The target is an EVE domain-containing protein.

Target sequence: MNYWLMKSEPDEFGIEDLKQRPDQIEPWDGVRNYQARNMMRDQMKVGDLAFFYHSNTKPPGIVGIVEIVREGYPDPTQFDPDDKHYDPKSDPEKPRWYLVDVKFKAILPRKVTLHELKRQPQLEGMKLLARGNRLSVMPVEPDHWAHIIALAEQDPAG

Starting minibinder sequence: MDEEVEELLEKIKGYDPEIAKKLERIYRAIYEQKAKQGKTFTLEEFKEFIRKNFSHPWLLEFLKRQ

Modelled complex:
């Protein structure tokens, strides 16, 4: 089992929106970064867990957990001319963009904010915290996963 | 548009009109792309495209009956 972190803007699609979906499952569509696409296409497996991270909000942070329930497959938004993620150069026989399906697993007892995460020496080396990291999908080390779960069960330090 | 594809899309529209509209846009875009290459885009190829690119359980189950 591998652990991941996946970013979404809550004004577009947040953890509560996922909780309310039919069967609580949603395709993680619209990703157009090749590194993130490769993780979803090649590395994520059914049963993997991911933190649901709320980006571009105040405060940004980890709010929930999702499970990968369908391994990488072509993202249909690349073929829809009305979608903002449309890619007219993508070939249906050799699609450029891939995604996974995620299922709602949990809302954390509280948001673990980016500010709090940055103060954790136990999270040294976490990709989310790396200067200049712009990935919206990234791996999380098991030690970092466990530490963040434990943080979510504690009151924040002020 | 091929009569068989129109019939398929009309049936899908009965379940979810928004998905039917999306699929029609996609079908037309792919059809034009293939036509520029001198290729066709058959009903069976369109069904297979849907199976590969969509995850909705009702849609996949519906396609099994078609």
């Amino acid at each position: 089992m591998n652990y991941w972190l996946m970013k979404s803007e809550p004004d577009e699609f947040g953890i509560e929106d996922l909780k309310q979906r039919p069967d609580q499952i949603e395709p993680w569509d619209g990703v157009r970064n090749y590194q993130a696409r490769n993780m979803m296409r090649d590395q994520m497996k059914v049963g993997d867990l991911a933190f649901f991270y709320h980006s571009n909000t105040k405060p940004p942070g980890i709010v929930g957990i999702v499970e990968i329930v369908r391994e990488g497959y072509p993202d249909p938004t690349q073929f829809d001319p009305d979608d903002k993620h449309y890619d007219p150069k993508s070939d249906p026989e050799k699609p450029r963009w891939y995604l996974v399906d995620v299922k709602f697993k949990a809302i954390l007892p509280r948001k673990v904010t980016l500010h709090e995460l940055k103060r954790q020496p136990q999270l040294e080396g976490m990709k989310l915290l790396a200067r200049g990291n712009r990935l919206s999908v990234m791996p999380v080390e098991p030690d970092h996963w466990a530490h963040i779960i434990a943080l979510a069960e504690q009151d924040p330090a002020g | 548009m091929d009569e068989e594809v129109e019939e398929l899309l009309e049936k899908i529209k009965g379940y979810d009109p928004e998905i039917a509209k999306k699929l029609e846009r996609i079908y037309r875009a792919i059809y034009e792309q293939k036509a520029k290459q001198g290729k066709t885009f058959t009903l069976e190829e369109f069904k297979e495209f849907i199976r590969k690119n969509f995850s909705h359980p009702w849609l996949l189950e519906f396609l099994k009956r078609q």

Nothing here was measured experimentally: the structures and the effects on binding are all computational predictions.

The first design puts R25L, I30M and F54M into the starting binder, and predicted affinity falls sharply. Originally, R25 forms salt bridges with target D80 and D82, I30 rests on target P92, and F54 sits against target P76 while hydrogen bonding to the backbone-level partner R70 on the target. The variant has no reliable binding pose. Leucine cannot pair with aspartates, which is a plausible cost, but any of the three mutations could be responsible. The starting sequence remains the reference, the best design so far on which each new one is built.

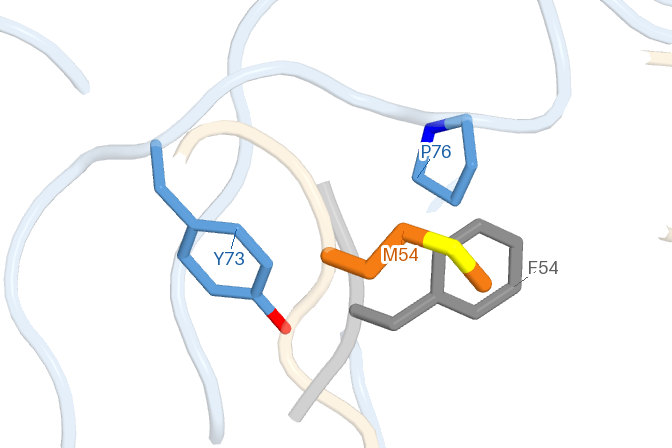
F54M, overlaid on the earlier pose near target Y73 and P76, with the old side chain in gray, the new one in orange and target residues in blue. Only one of the repeated predictions is pictured each time, with dashes for its possible hydrogen bonds; the description keeps to bonds found in a majority of the models.

With R25E, I26L and F49Y together, predicted affinity again drops far below the reference. In the reference, I26 on binder helix 2 lies against target F79 and D80, and F49 on helix 3 meets target F79 and P92. No trustworthy pose emerges for the variant. A glutamate at 25 would face target D80 and D82 with the same charge, so repulsion is likely, though it cannot be separated from the two packing changes.

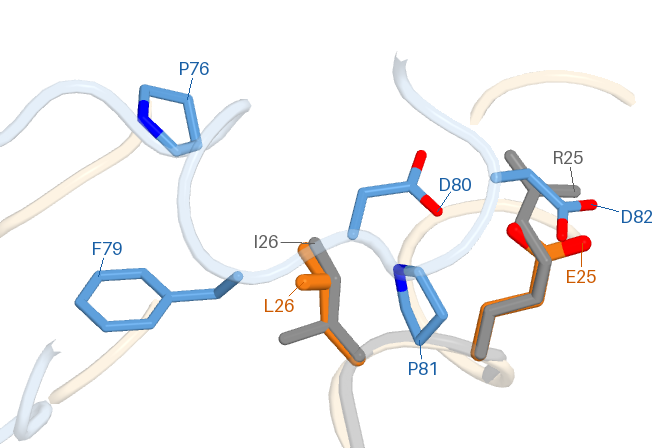
I26L and R25E, overlaid on the earlier pose beside target P76, F79, D80 and D82.

Combining R25M, A29Y and N53Q also brings a large fall in predicted affinity. Methionine removes the charge at 25, tyrosine adds a bulky ring where A29 touches target P81, and glutamine lengthens the side chain that meets target P74. The binder cannot be placed with confidence, so the new contacts are unknown. All the designs so far replace R25, which makes that loss a suspect without proving it.

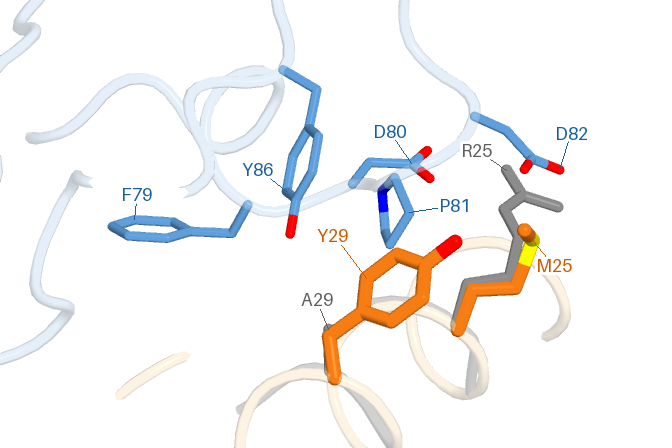
R25M and A29Y, overlaid on the earlier pose near target D80, P81, D82 and Y86.

Next come A29N, Q37K and K52E, and predicted affinity rises. Where A29 only touched target P81, N29 keeps that contact and hydrogen bonds to target Y86 and the backbone of target F79. Q37 had no stable partner, whereas K37 forms a salt bridge with target D91. K52 only grazed the target, but E52 makes a backbone hydrogen bond with target R70, as does binder R51. F49 loses touch with target P92. The added polar pairings probably outweigh that loss, although no single mutation can take the credit. All three enter the reference.

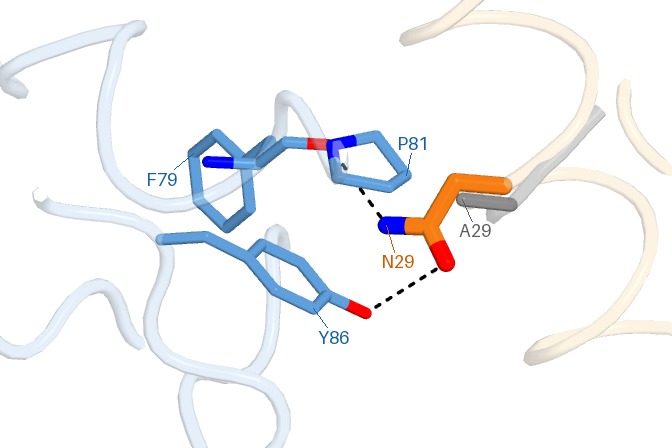
A29N with target F79, P81 and Y86.

F49H alone lowers predicted affinity. Histidine still lies against target F79, as phenylalanine did, and binder R25 and N53 pick up packing on target D80 and P76. A smaller, more polar ring may simply be a poorer partner for the nonpolar face of F79. F49 stays.

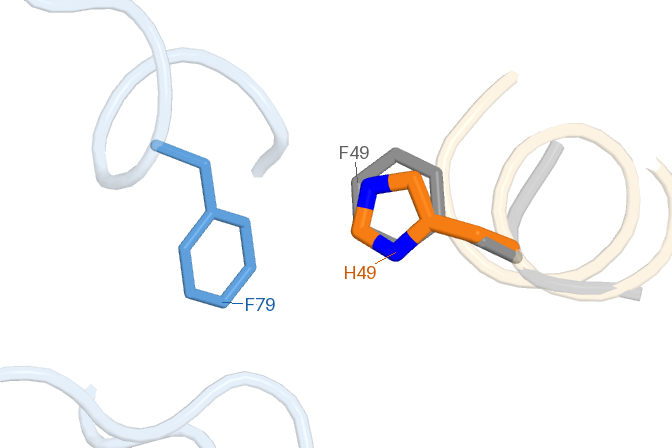
F49H next to target F79.

Predicted affinity goes up with N53Y. The asparagine on helix 3 reached only target P74, while tyrosine spreads across target P74, D75, P76 and F79. Aromatic rings pack well against prolines and other aromatics, which likely explains the gain, even though binder R51 gives up its backbone hydrogen bond with target R70. Y53 is carried forward.

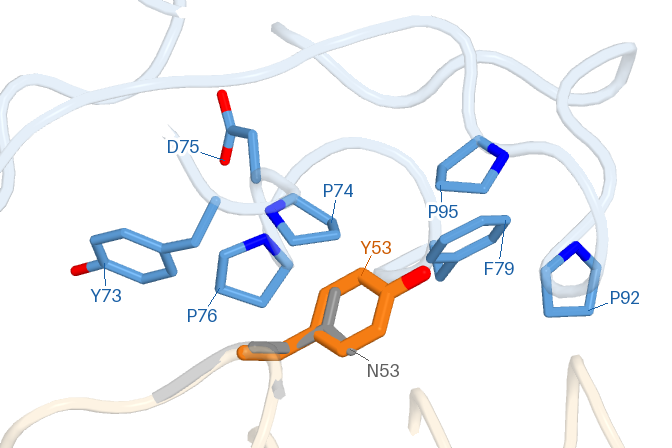
N53Y among target P74, D75, P76 and F79.

Changing that tyrosine with Y53I makes predicted affinity fall steeply. Isoleucine still touches target P74, P76 and F79 and loses only D75, a modest change for so large an effect. Being hydrophobic is apparently not enough here, and a compact, branched side chain may fit this surface less well than a flat ring.

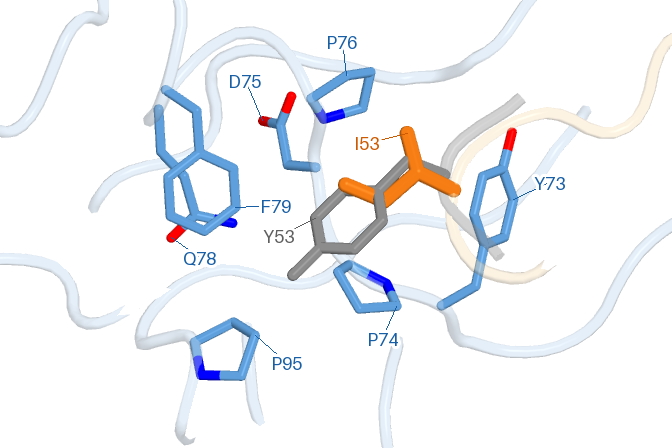
Y53I facing target P74, D75, P76 and F79.

For R51Y, Y53M and F54L together, predicted affinity is much lower than the reference. Position 51 only brushes target R70 with either side chain, and L54 keeps the backbone hydrogen bond with target R70 and the packing on target P76. M53, like isoleucine, misses target D75. Nearby, binder S55 loses its hydrogen bonds to target R70 and Y73 and touches target P27. Losing the ring at 53 fits the previous result, but the other mutations may contribute.

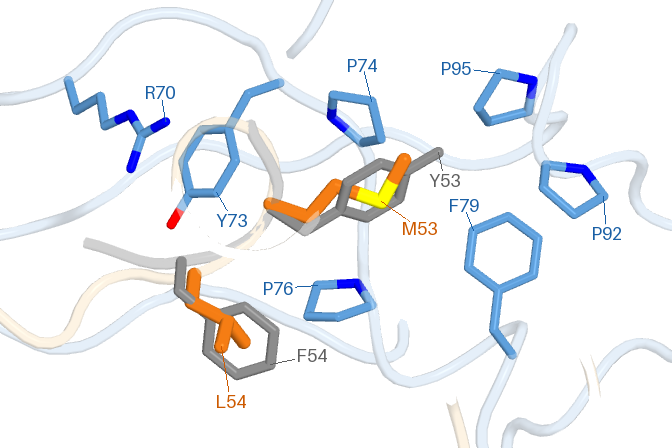
Y53M and F54L near target R70, P74, P76 and F79.

K39N leaves predicted affinity essentially unchanged. K39, in a binder loop, forms a salt bridge with target E93, and asparagine finds no lasting contact. That bridge seems to be worth little, perhaps because binder K34 also pairs with E93. The reference keeps K39.

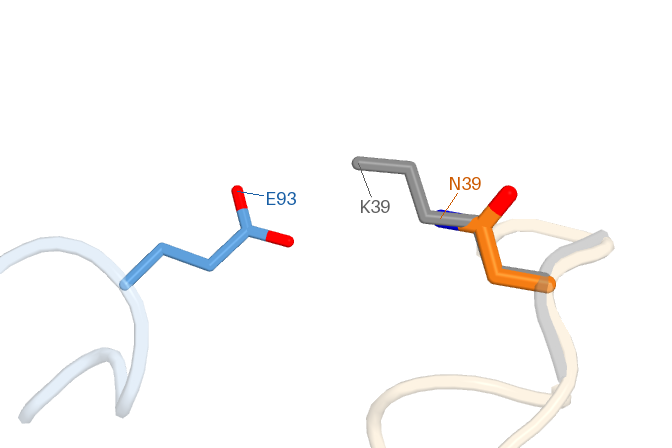
K39N and target E93.

A large fall in predicted affinity follows N29H. Histidine packs against target F79, P81 and Y86 but makes neither of asparagine's hydrogen bonds, to Y86 and to the F79 backbone. Binder K22 gains salt bridges with target D80 and D83, which do not make up the difference. The likely lesson is that position 29 benefits from a small amide with the right hydrogen-bonding geometry, which a bulkier ring cannot copy.

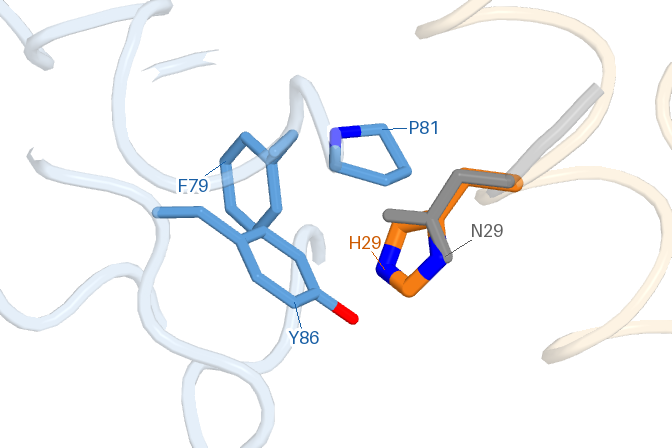
N29H beside target F79, P81 and Y86.

I26S sends predicted affinity sharply down. In the current reference, isoleucine packs against target P76, F79 and D80, while serine reaches only F79. A short polar side chain probably leaves this largely nonpolar spot underfilled.

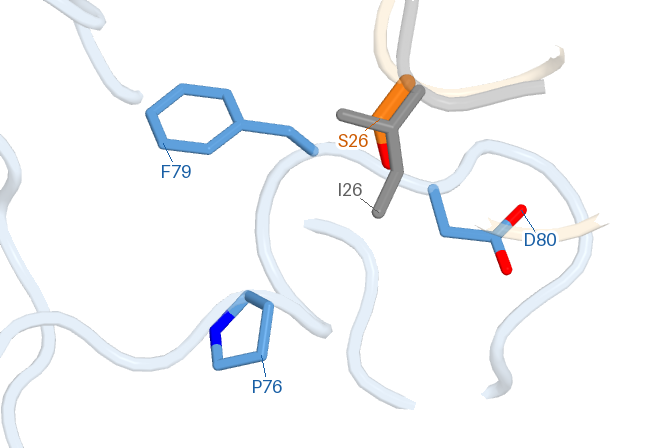
I26S with target P76, F79 and D80.

When I26M, K34D and F54L are combined, predicted affinity falls a long way. The variant has no dependable pose. Methionine and leucine reshape the two side chains that rest on target P76, and aspartate puts a negative charge where K34 paired with target E93. Either poorer packing or repulsion could be at work.

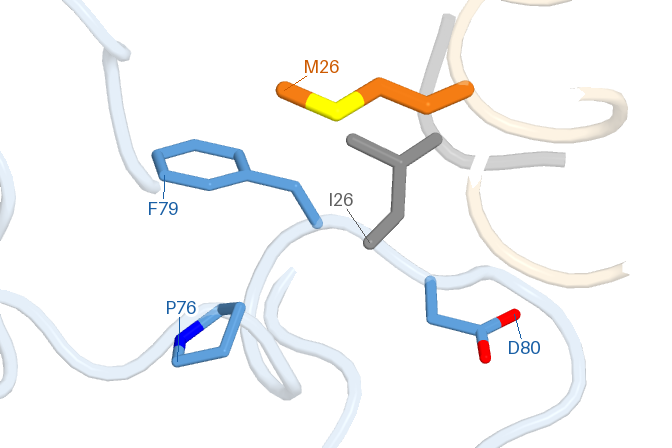
I26M, overlaid on the earlier pose by target P76, F79 and D80.

The design with Q33L, K37Q and E52K shows a fall in predicted affinity. Position 33 skims target S90 and P92 both before and after. The other two mutations restore starting residues: Q37 loses the salt bridge with target D91, and K52 loses the backbone hydrogen bond with target R70, a neighbor it may also repel. Binder K39 lets go of target E93, while Y53 gains contact with target P95. This suggests that K37, E52 or both are useful, though Q33L clouds the comparison.

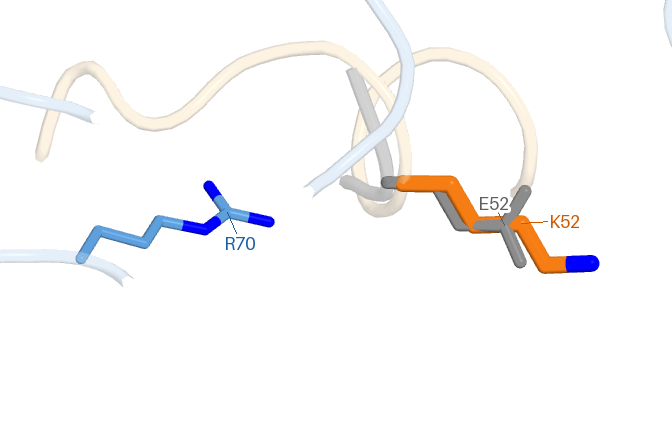
E52K near target R70.

On its own, F49Y cuts predicted affinity heavily. Tyrosine packs on target F79 just as phenylalanine does, so the contacts do not explain the result. Together with the histidine variant, it suggests that this site tolerates polar groups on the ring poorly.

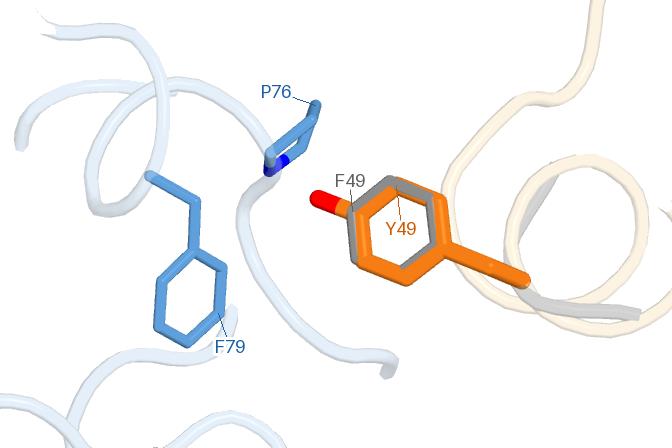
F49Y with target P76 and F79.

R25P, I30L and P57M together give a steep drop in predicted affinity. P25 still touches target D80 and D82 but cannot form salt bridges with them. L30 keeps isoleucine's contacts with target F79 and P92, and position 57 goes from grazing target D23 to having no stable contact. Binder S55 gains packing on target R70, but K34, K37 and K39 all lose their salt bridges to target D91 or E93. Proline may distort helix 2 and spread the damage, although its effect is not isolated.

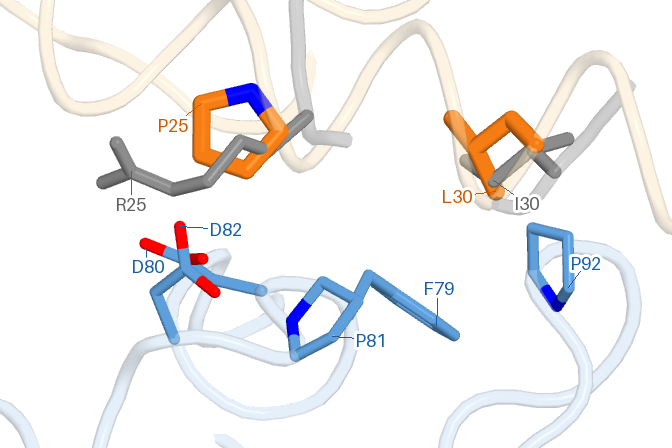
R25P and I30L along target F79, D80, D82 and P92.

With I26F, predicted affinity falls drastically. The snug contact of isoleucine with target P76, F79 and D80 gives way to a complex with no credible pose. Since serine also fares badly, the site probably needs a nonpolar side chain of a particular size and shape, and phenylalanine may be too large.

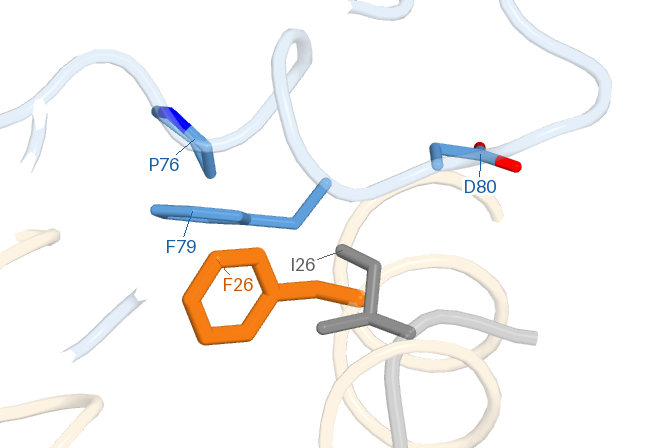
I26F, overlaid on the earlier pose against target P76, F79 and D80.

K22R raises predicted affinity. The lysine on helix 2 only just reaches target D80, whereas arginine forms salt bridges with both D80 and D83. The charge is the same, so the benefit probably comes from the longer reach and broad guanidinium group, which can engage neighboring carboxylates together. R22 joins the reference.

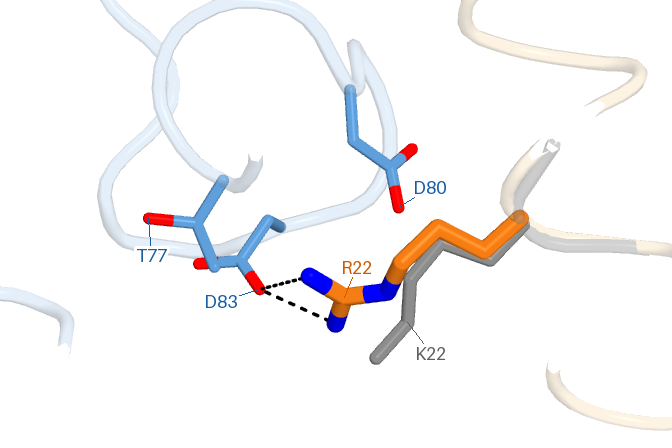
K22R with target T77, D80 and D83.

Going back to asparagine with Y53N reduces predicted affinity. In this reference, Y53 covers target P74, D75, P76, F79 and P95 and hydrogen bonds to the backbone of target P92. Asparagine retains only P74. Binder K37 also loses target D91, and E52 loses target R70 and P74, with R22 and S55 gaining some packing. This supports the value of tyrosine, though the contacts do not explain why asparagine costs less than the better-connected isoleucine did in the earlier reference.

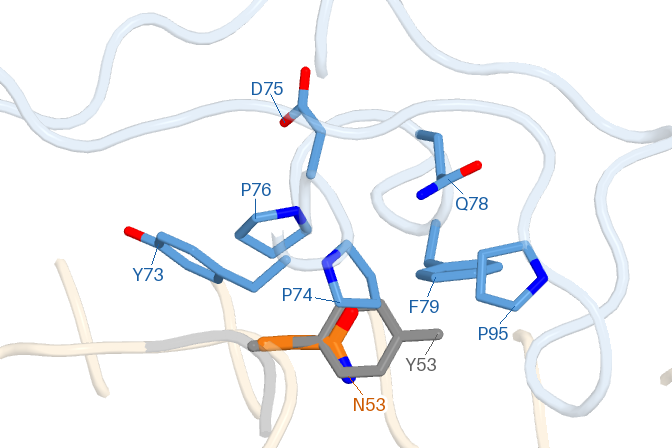
Y53N among target P74, D75, P76, F79 and P95.

Predicted affinity declines with E52W. Tryptophan preserves the backbone hydrogen bond with target R70 and the packing on target P74, and adds target P95. However, binder K37 loses its salt bridge with target D91, and S55 loses its hydrogen bond to target Y73 while gaining packing on R70. The bulky ring may shift the binder slightly. Both tryptophan and lysine also remove a negative charge near R70, which could matter. E52 stays.

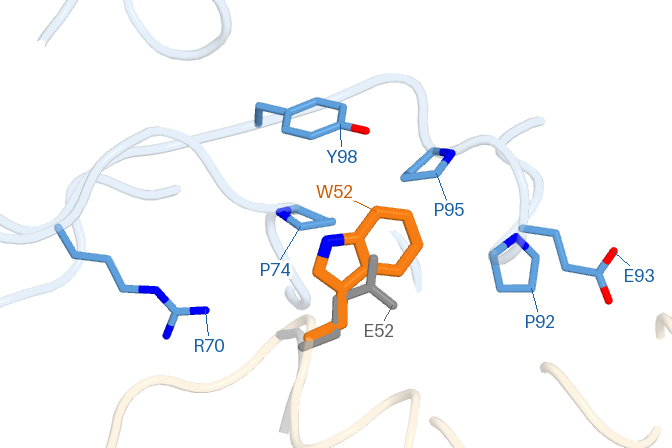
E52W near target R70, P74 and P95.

The best design overall carries K22R, A29N, Q37K, K52E and N53Y. Its predicted affinity is far above that of the starting binder, and its interface is modelled with confidence.

Final sequence: MDEEVEELLEKIKGYDPEIAKRLERIYRNIYEQKAKKGKTFTLEEFKEFIREYFSHPWLLEFLKRQ

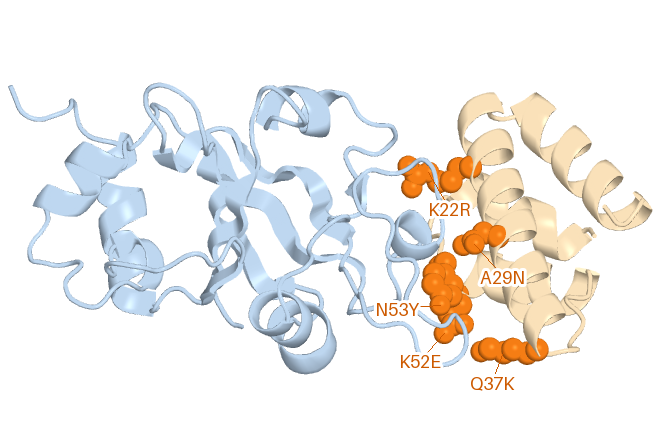
The final complex, with the target in pale blue, the binder in pale orange and the side chains that differ from the start as orange spheres.

For this target, the predictions favor a closely fitted nonpolar center around target P74, P76 and F79. On the binder, that means isoleucine at 26, phenylalanine at 49 and tyrosine at 53. I30 and F54 complete the packing, though neither was changed alone. At 29, they favor asparagine, which hydrogen bonds to target Y86 and the F79 backbone.

Around that center, the predictions favor positive charge on helix 2, facing the target's acidic loops: arginines at 22 and 25 for target D80, D82 and D83, and lysines at 34 and 37 for target E93 and D91. The evidence is cleanest for R22, since the others were only changed in combinations, and the loop residue K39 appears dispensable. Near target R70, glutamate is the preferred residue among those tried at 52, with binder S55 hydrogen bonding to target R70, Y73 and D101.

The predictions argue against a much smaller or larger side chain at 26, polar rings at 49, histidine at 29, tryptophan at 52 and giving up the tyrosine at 53. Acidic residues facing the target's acidic loops and proline within helix 2 also look unfavorable, although both appeared only alongside other mutations.